# Nanobody against UPF0122 protein E7480_05915: what the interface favors

The target is UPF0122 protein E7480_05915 from Eubacteriales, and the binder is a nanobody. Everything here is computed, not measured: the structures are models, and the outcomes are predictions of binding based on how a model rates the interface.

Target sequence: MYEKDLRLSILLDFYGELLTDKQRQAIEYYYDEDMSLSEIAEHLFISRQGVRDSIKRGEQMLYNMEAKLGLAARFEQQKKNADEILRLTGEISDINLKRSCVPDISVRADKITALAKEILR

Starting design: EVQLLESGGGLVQPGGSLRLSCAASGRRLNFWIMAWFRQAPGKERELVSEITSYGTTYYADSVKGRFTISRDNSKNTLYLQMNSLKPEDTAVYYCNAAGGRGFRPVEYWGQGTLVTVSS

Backbone model:
């Protein structure tokens, strides 16, 4: 299978509405659906060069917006932190079960776990 | 757009093993959280196991130590290895994926695969 830079899918999630419809569709087909340039060209009723140009210009716009706004990077850091919180609450629950089985600790760990999962989902 | 297709269910004796697969199509799910849920007849759907895009896993107490969740991003596929199966594990198992759209997440469900644990 072809390996593509899936980071563009993340940028598309944040900035895709700033692209033209052709640019957005071409990038979605190429990166999300793994279509070839020829298949995309048939789908969009444009030339293969038109597809290539649409992808190139769309990519440049996505990277430019991320360089200016950094939304994807900030979102990724927040998810990373939530994942670590989830891991730590699992450890707290495990320690509690092995040591004392204090119900109030389990209740609070479960609540923190639910909040961290909500951020991650 | 996203489709999740489960497979690997079947009839198995107590103490046996099964491996469930969930093949995703329509979008790469590398950065999504994925999960297995199950629903026994007459019961509510419950979370069995979850794996984040960072690889952190969660297991319901009833399956800890017996089940292992994993994902293969190159195949866009989620797995559940189920060992030491018990009759109480009998249920339809559903694949779940959540993510996408930045701060506006979406959620998709598979059609389910039946697991029957019976002597």
């Amino acid at each position: 299978m072809y390996e593509k830079d899936l980071r563009l899918s993340i940028l598309l999630d944040f900035y895709g509405e700033l692209l033209t419809d052709k640019q957005r569709q071409a990038i979605e087909y190429y990166y999300d659906e793994d279509m070839s340039l020829s298949e995309i060209a048939e789908h969009l009723f444009i030339s293969r060069q038109g597809v290539r140009d649409s992808i190139k210009r769309g990519e440049q716009m996505l990277y430019n917006m991320e360089a200016k706004l950094g939304l994807a990077a900030r979102f990724e850091q927040q998810k990373k932190n939530a994942d670590e919180i989830l891991r730590l609450t699992g450890e707290i629950s495990d320690i509690n079960l092995k040591r004392s089985c204090v119900p109030d600790i389990s209740v609070r760990a479960d609540k923190i776990t639910a909040l961290a999962k909500e951020i991650l989902r | 757009e996203v489709q999740l297709l489960e497979s690997g269910g079947g009839l198995v004796q107590p103490g046996g093993s099964l491996r469930l697969s969930c093949a995703a199509s329509g979008r790469r799910l590398n950065f999504w959280i994925m999960a297995w849920f199950r629903q026994a007849p007459g019961k509510e759907r419950e979370l069995v196991s979850e794996i984040t895009s960072y690889g952190t896993t969660y297991y319901a107490d009833s399956v800890k130590g017996r089940f292992t969740i994993s994902r293969d991003n190159s195949k866009n596929t989620l797995y559940l290895q189920m060992n030491s199966l018990k009759p109480e594990d009998t249920a339809v198992y559903y694949c779940n994926a959540a993510g996408g759209r930045g701060f506006r997440p979406v959620e998709y469900w598979g059609q389910g695969t039946l697991v029957t644990v019976s002597s």

Residues are numbered sequentially along each chain shown, not by an antibody scheme.

The starting design sits on a mostly helical face of the target, using all three CDRs. In CDR1, binder R27 forms a salt bridge with target D13, while R28, N30 and F31 lie against L6. In CDR2, E50 pairs with target K117 and R121, T52 and T56 each hydrogen-bond to D83, and Y54 reaches E76 and the lysines beside it. In CDR3, F103 rests on target F14 and F75, R104 pairs with E17, and N96 and E107 both engage R121. The site therefore mixes acidic patches, a basic end and greasy ground between them.

Each candidate below is built on the running best and compared with it.

## 1. T56->L

T56, in CDR2, hydrogen-bonds to target D83 and touches L86. This replacement trades a small polar side chain for a larger greasy one. The candidate is less likely to bind, by the model, and the starting design stays the running best. The model settles on no clear placement for L56, so there are no new contacts to read. Losing the polar partner of D83 is a plausible cause.

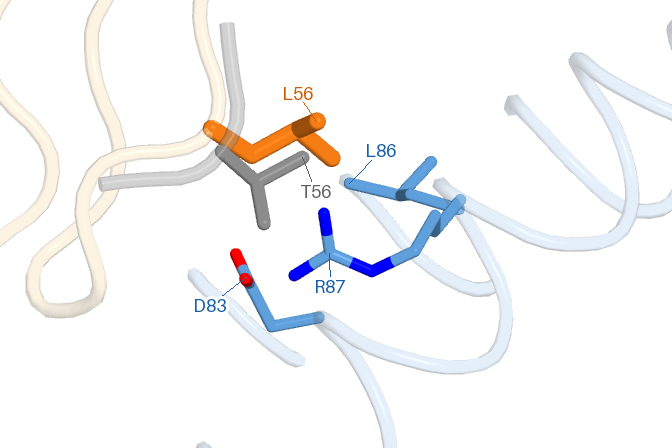
T56->L in close-up, with the old side chain in gray, the new one in orange and target residues D83, L86 and R87 in blue. Here and below, any dashes link polar atoms that lie close in one sampled model; the description keeps to bonds found in a majority of the models.

## 2. T52->L

T52 is the other CDR2 threonine that hydrogen-bonds to target D83. Leucine is bigger and cannot make that bond. Predicted affinity decreases sharply, and the replacement is dropped. L52 has no reliable modelled position. The likely reason is that an acidic residue such as D83 is left facing a side chain with nothing polar to offer.

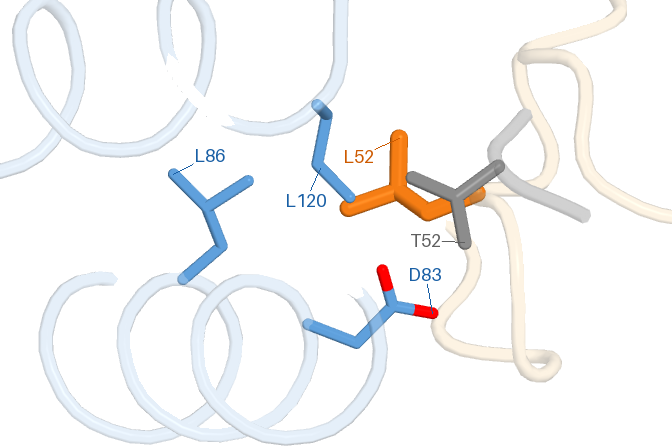
T52->L in close-up, with target residues D83, L86 and L120.

## 3. E50->L

E50, in CDR2, carries a negative charge that pairs with both K117 and R121 of the target. Leucine removes the charge. The modelled interaction gets much weaker, so E50 is kept. The pose is too uncertain to show what L50 does, but two positive target residues losing their shared partner would fit the result.

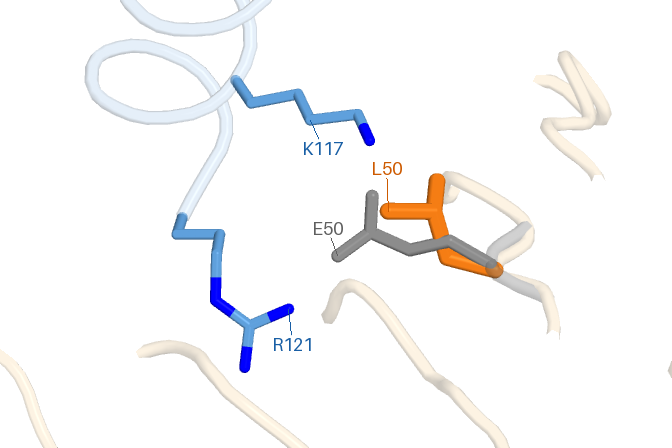
E50->L laid onto the earlier design's pose, with target residues K117 and R121.

## 4. R104->L

R104, in CDR3, forms a salt bridge with target E17, which this replacement gives up. Predicted affinity is essentially unchanged, and the running best stays as it was. L104 finds no lasting contact. Elsewhere, binder R101 gains a salt bridge with target E28, while F31 loses its touch on L6. The E17 pairing seems to be worth little here, or its loss is offset by R101.

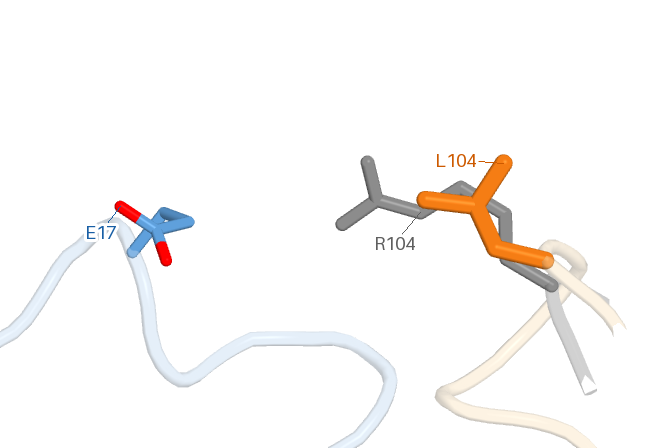
R104->L in close-up, with target residue E17.

## 5. N96->Y

N96, in CDR3, hydrogen-bonds to target R121. Tyrosine keeps a polar group but is far bulkier. By the model, this candidate is much less likely to bind, and N96 remains. Y96 cannot be placed with confidence. Since tyrosine can still hydrogen-bond, size is the more likely problem.

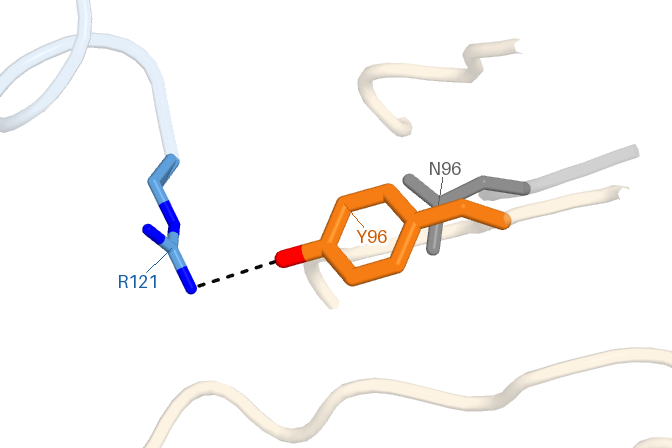
N96->Y in close-up, with target residue R121.

## 6. N30->R + G102->S

N30, in CDR1, lies against target L6. G102, in CDR3, only grazes D13, F14 and F75. One replacement adds a long charged side chain, the other a small polar one. Together they make the modelled interaction much weaker, and neither is carried forward. Neither new residue has a dependable position, and this candidate alone cannot say which replacement does the harm.

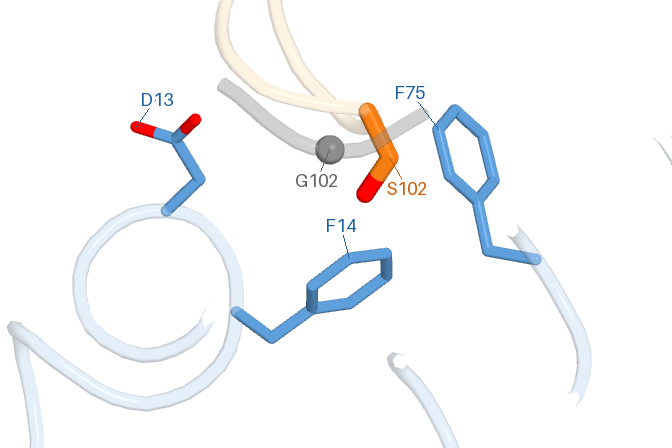
G102->S laid onto the earlier design's pose, with target residues D13, F14 and F75.

## 7. G100->F

G100, in CDR3, makes only slight contact with target D13. Phenylalanine puts a large aromatic ring where there was no side chain. Predicted affinity increases, and this candidate becomes the running best. F100 lies against F75, K79, I119, L120 and R121 of the target. In exchange, R27 loses contact with D32, and E50 no longer rests on K117. The new greasy contact probably outweighs those losses.

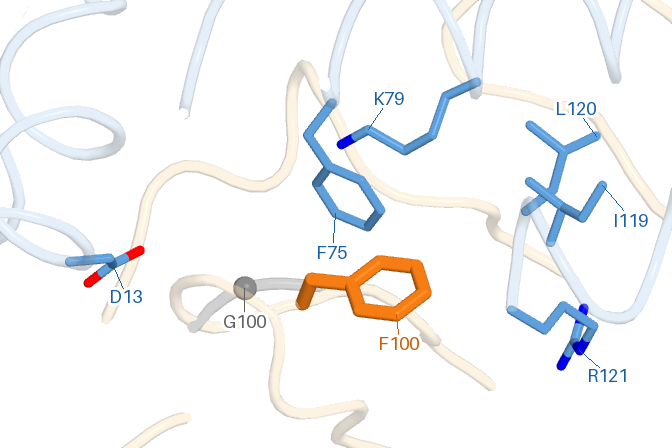
G100->F in close-up, with target residues D13, F75, K79, I119, L120 and R121.

## 8. G102->D

G102 still sits lightly beside target D13, F14 and F75. Aspartate gives it a negatively charged side chain. The candidate is far less likely to bind, by the model, and glycine stays. D102 has no trustworthy placement. The tight spot may simply lack room for a side chain.

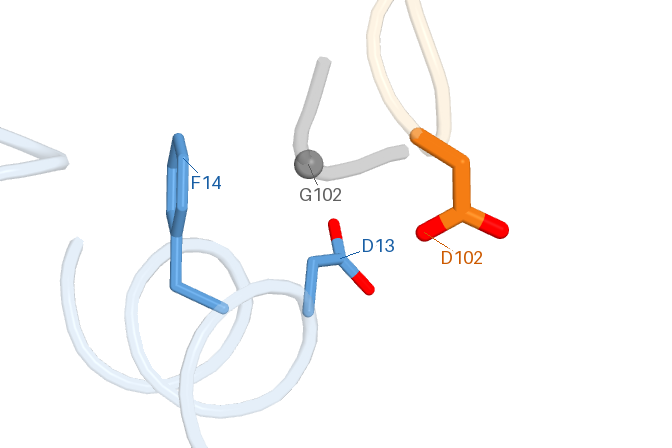
G102->D laid onto the earlier design's pose, with target residues D13 and F14.

## 9. F31->L

F31, in CDR1, touches target L6 and I10. Leucine stays greasy but gives up the aromatic ring. The prediction hardly moves, so F31 is retained. L31 keeps I10 and lets go of L6. An aliphatic side chain apparently serves about as well against this greasy patch.

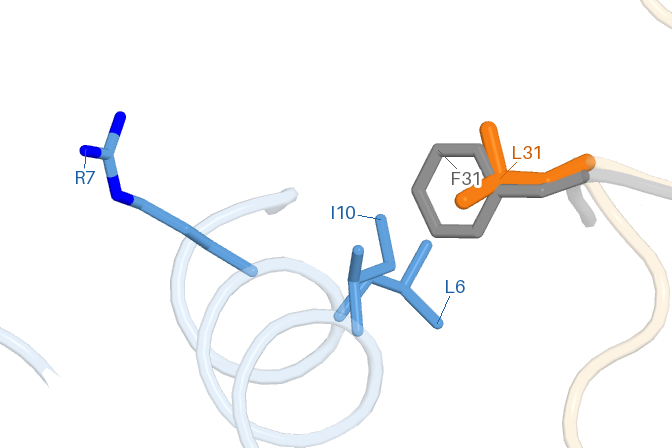
F31->L in close-up, with target residues L6, R7 and I10.

## 10. R27->F

R27, in CDR1, forms a salt bridge with target D13. Phenylalanine swaps its positive charge for a greasy ring. The modelled interaction gets much weaker, and the replacement is not kept. F27 has no settled position in the model. Losing a positive charge close to acidic target residues is the likely cost.

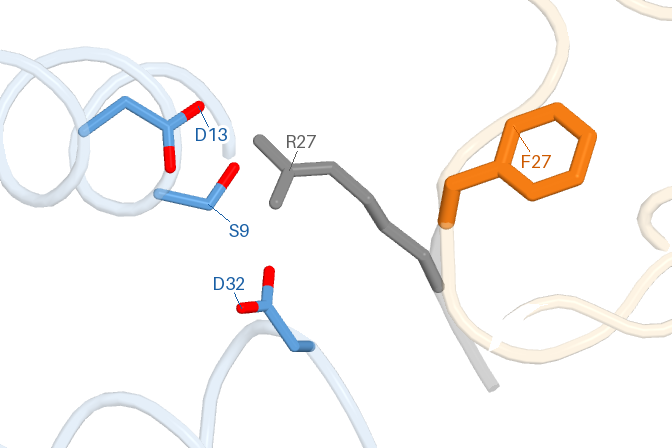
R27->F laid onto the earlier design's pose, with target residues S9, D13 and D32.

## 11. G26->D

G26, at the start of CDR1, just brushes target D32. Aspartate adds a negative charge next to two binder arginines. By the model, the candidate is more likely to bind, and it becomes the running best. D26 itself makes no lasting contact. The changes are in its neighbors: R27 moves its salt bridge from D13 to D5, R28 pairs with D13, and R101 now rests on D13, while F100 loses K79. Any benefit of D26 is probably indirect, through those arginines.

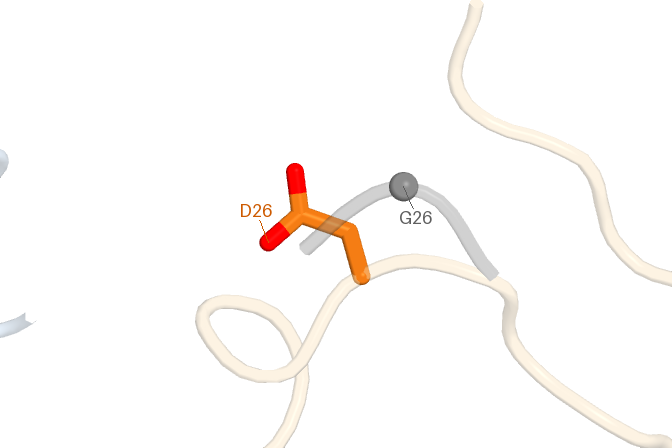
G26->D with the old binder laid onto the new pose, where no target residue is close enough to be drawn.

## 12. T56->L

This is the replacement from candidate 1, now made in the changed background. T56 still hydrogen-bonds to target D83. This time predicted affinity stays level, and T56 is kept. L56 has a readable position, against D83, L86 and R87, and Y58 gains contact with K117. R27 loses its salt bridge with D5, and Y54 loses some of its hold on K79 and K80. Greasy contact may roughly make up for the lost hydrogen bond in this background.

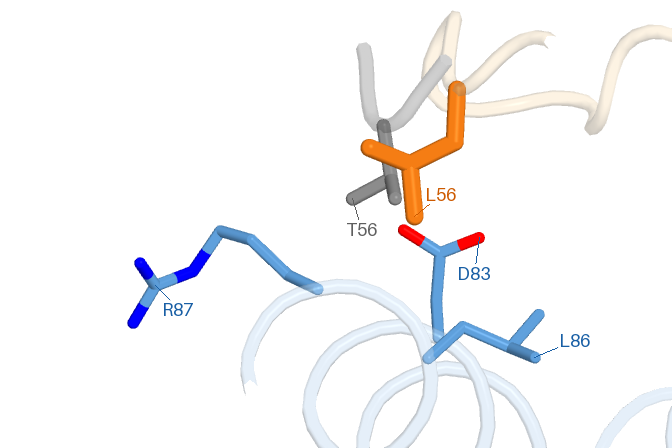
T56->L in close-up, with target residues D83, L86 and R87.

## 13. F103->P

F103, in CDR3, rests on target F14, L71 and F75. Proline is smaller and has no aromatic ring. Predicted affinity decreases, so F103 stays. P103 keeps only F14, although F100 regains K79. The smaller side chain probably covers too little of the greasy surface.

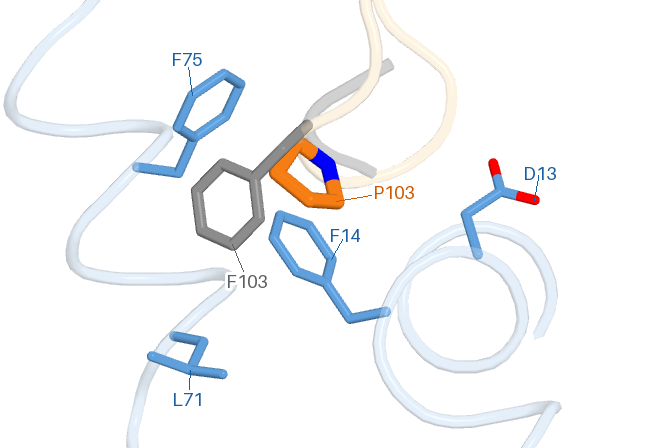
F103->P in close-up, with target residues D13, F14, L71 and F75.

## 14. R27->K + Y58->F

In the running best, R27 pairs with target E3 and D5, and Y58, in CDR2, makes slight contact with K117. Lysine keeps the positive charge, and phenylalanine drops only tyrosine's hydroxyl. The pair leaves the prediction about where it was, and neither replacement is adopted. K27 now merely skims L6, while F58 reaches L86, T113 and K117. The gain at 58 may balance the loss at 27, but the two are not separated.

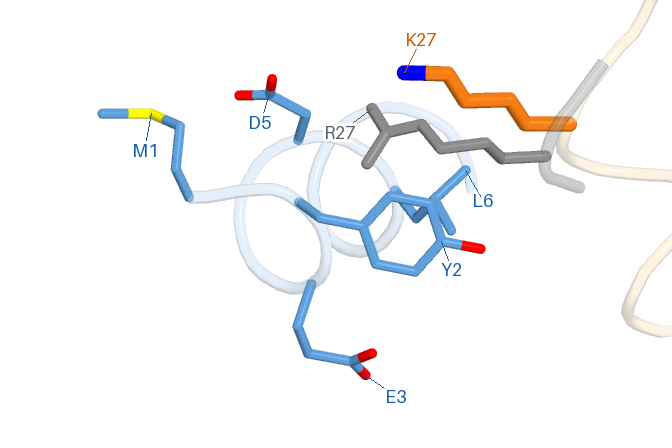
R27->K in close-up, with target residues M1, Y2, E3, D5 and L6.

## 15. F31->I + I33->M

Both positions are in CDR1. F31 touches target L6 and I10, and I33 touches R121. The modelled interaction gets stronger, and both replacements enter the running best. I31 keeps I10, while M33 covers K117 as well as R121. R28 also gains a hydrogen bond to the backbone of S9 and a salt bridge with D32. The longer, flexible methionine may help, but the credit belongs to the pair.

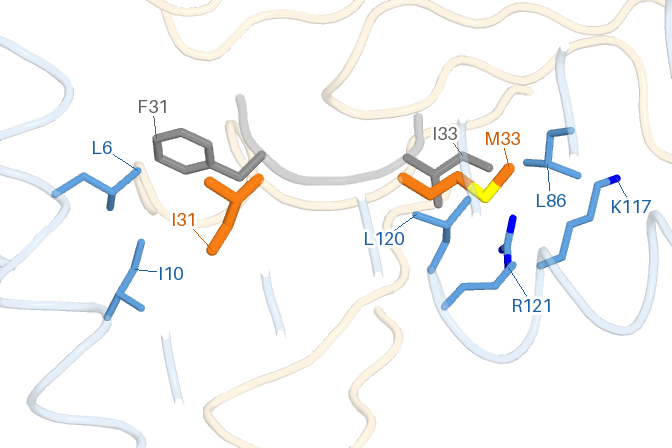
F31->I and I33->M in close-up, with target residues L6, I10, L86, K117, L120 and R121.

## 16. R27->H + R28->Q

R27 now hydrogen-bonds to the backbone of target Y31. R28 does the same with S9 and also forms salt bridges with D13 and D32. Histidine is mostly uncharged at neutral pH, and glutamine is neutral. This candidate is much less likely to bind, by the model, and both arginines stay. Neither new side chain can be placed reliably. Lost positive charge beside target acids is the probable reason, though the two shares cannot be told apart.

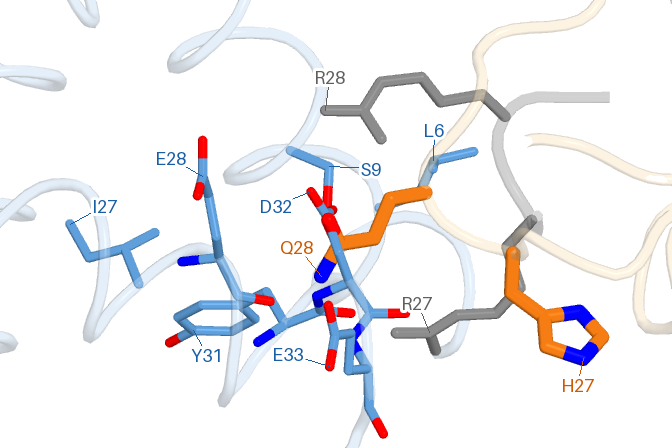
R27->H and R28->Q laid onto the earlier design's pose, with target residues L6, S9, I27, E28, Y31, D32 and E33.

## 17. G102->H

G102 still has only light contact with target D13, F14 and F75. Histidine brings a sizeable ring. Predicted affinity drops steeply, and glycine is kept. H102 does gain hydrogen bonds, one from its backbone to D13 and one to E28. But F100 loses I119, L120 and R121, and binder D26 ends up close to target D32, which has the same charge. The bulkier residue has probably shifted the binder away from its better fit.

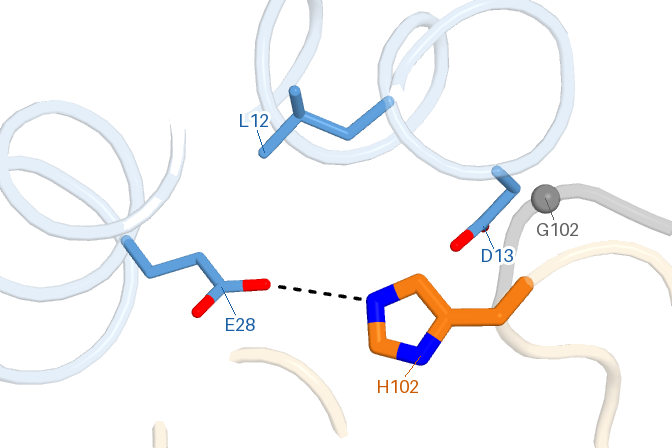
G102->H with the old binder laid onto the new pose, with target residues L12, D13 and E28.

## The final design

The overall best is the candidate from section 15, which carries G26->D, G100->F, F31->I and I33->M. The model rates it far more likely to bind than the starting design, with a confident predicted interface.

Final design: EVQLLESGGGLVQPGGSLRLSCAASDRRLNIWMMAWFRQAPGKERELVSEITSYGTTYYADSVKGRFTISRDNSKNTLYLQMNSLKPEDTAVYYCNAAGFRGFRPVEYWGQGTLVTVSS

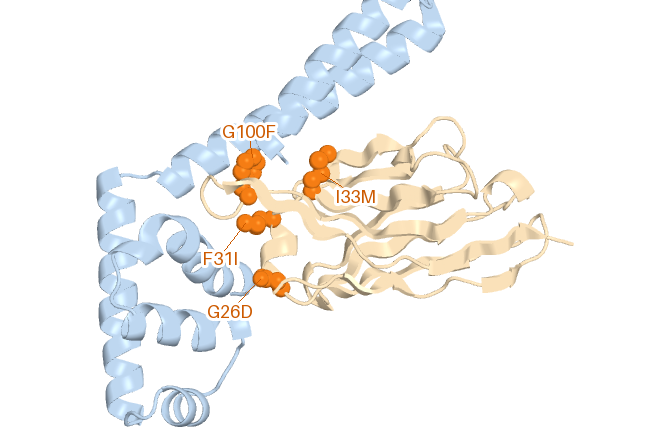
The whole final complex, with the target in pale blue, the binder in pale orange and the side chains that differ from the start as orange spheres.

## What this target wants from a binder

The predictions favor a binder that matches charge at both ends of the site and fills the greasy ground between them. Near the target's acidic residues D5, D13 and D32, CDR1 does best with positive charge. Phenylalanine at 27 costs a great deal, as does the joint loss of both arginines, while lysine at 27 is tolerated when paired with Y58->F. Aspartate at 26 helps, perhaps by repositioning those arginines.

At the basic end, E50 should stay acidic to face K117 and R121, and N96 should not become a bulky tyrosine. D83 favors a small polar partner at 52. Position 56 is more forgiving: leucine hurts in one background and is neutral in another.

The greasy center rewards aromatic side chains at 100 and 103, over F14, L71, F75, I119 and L120. Position 31 accepts an aliphatic residue, and methionine at 33 looks promising, though it was only tried together with F31->I. R104 appears dispensable.

The clearest thing to avoid is a side chain at 102. Aspartate and histidine each weaken the predicted binding badly, and so does serine, though that came together with N30->R. Glycine is the safe choice there.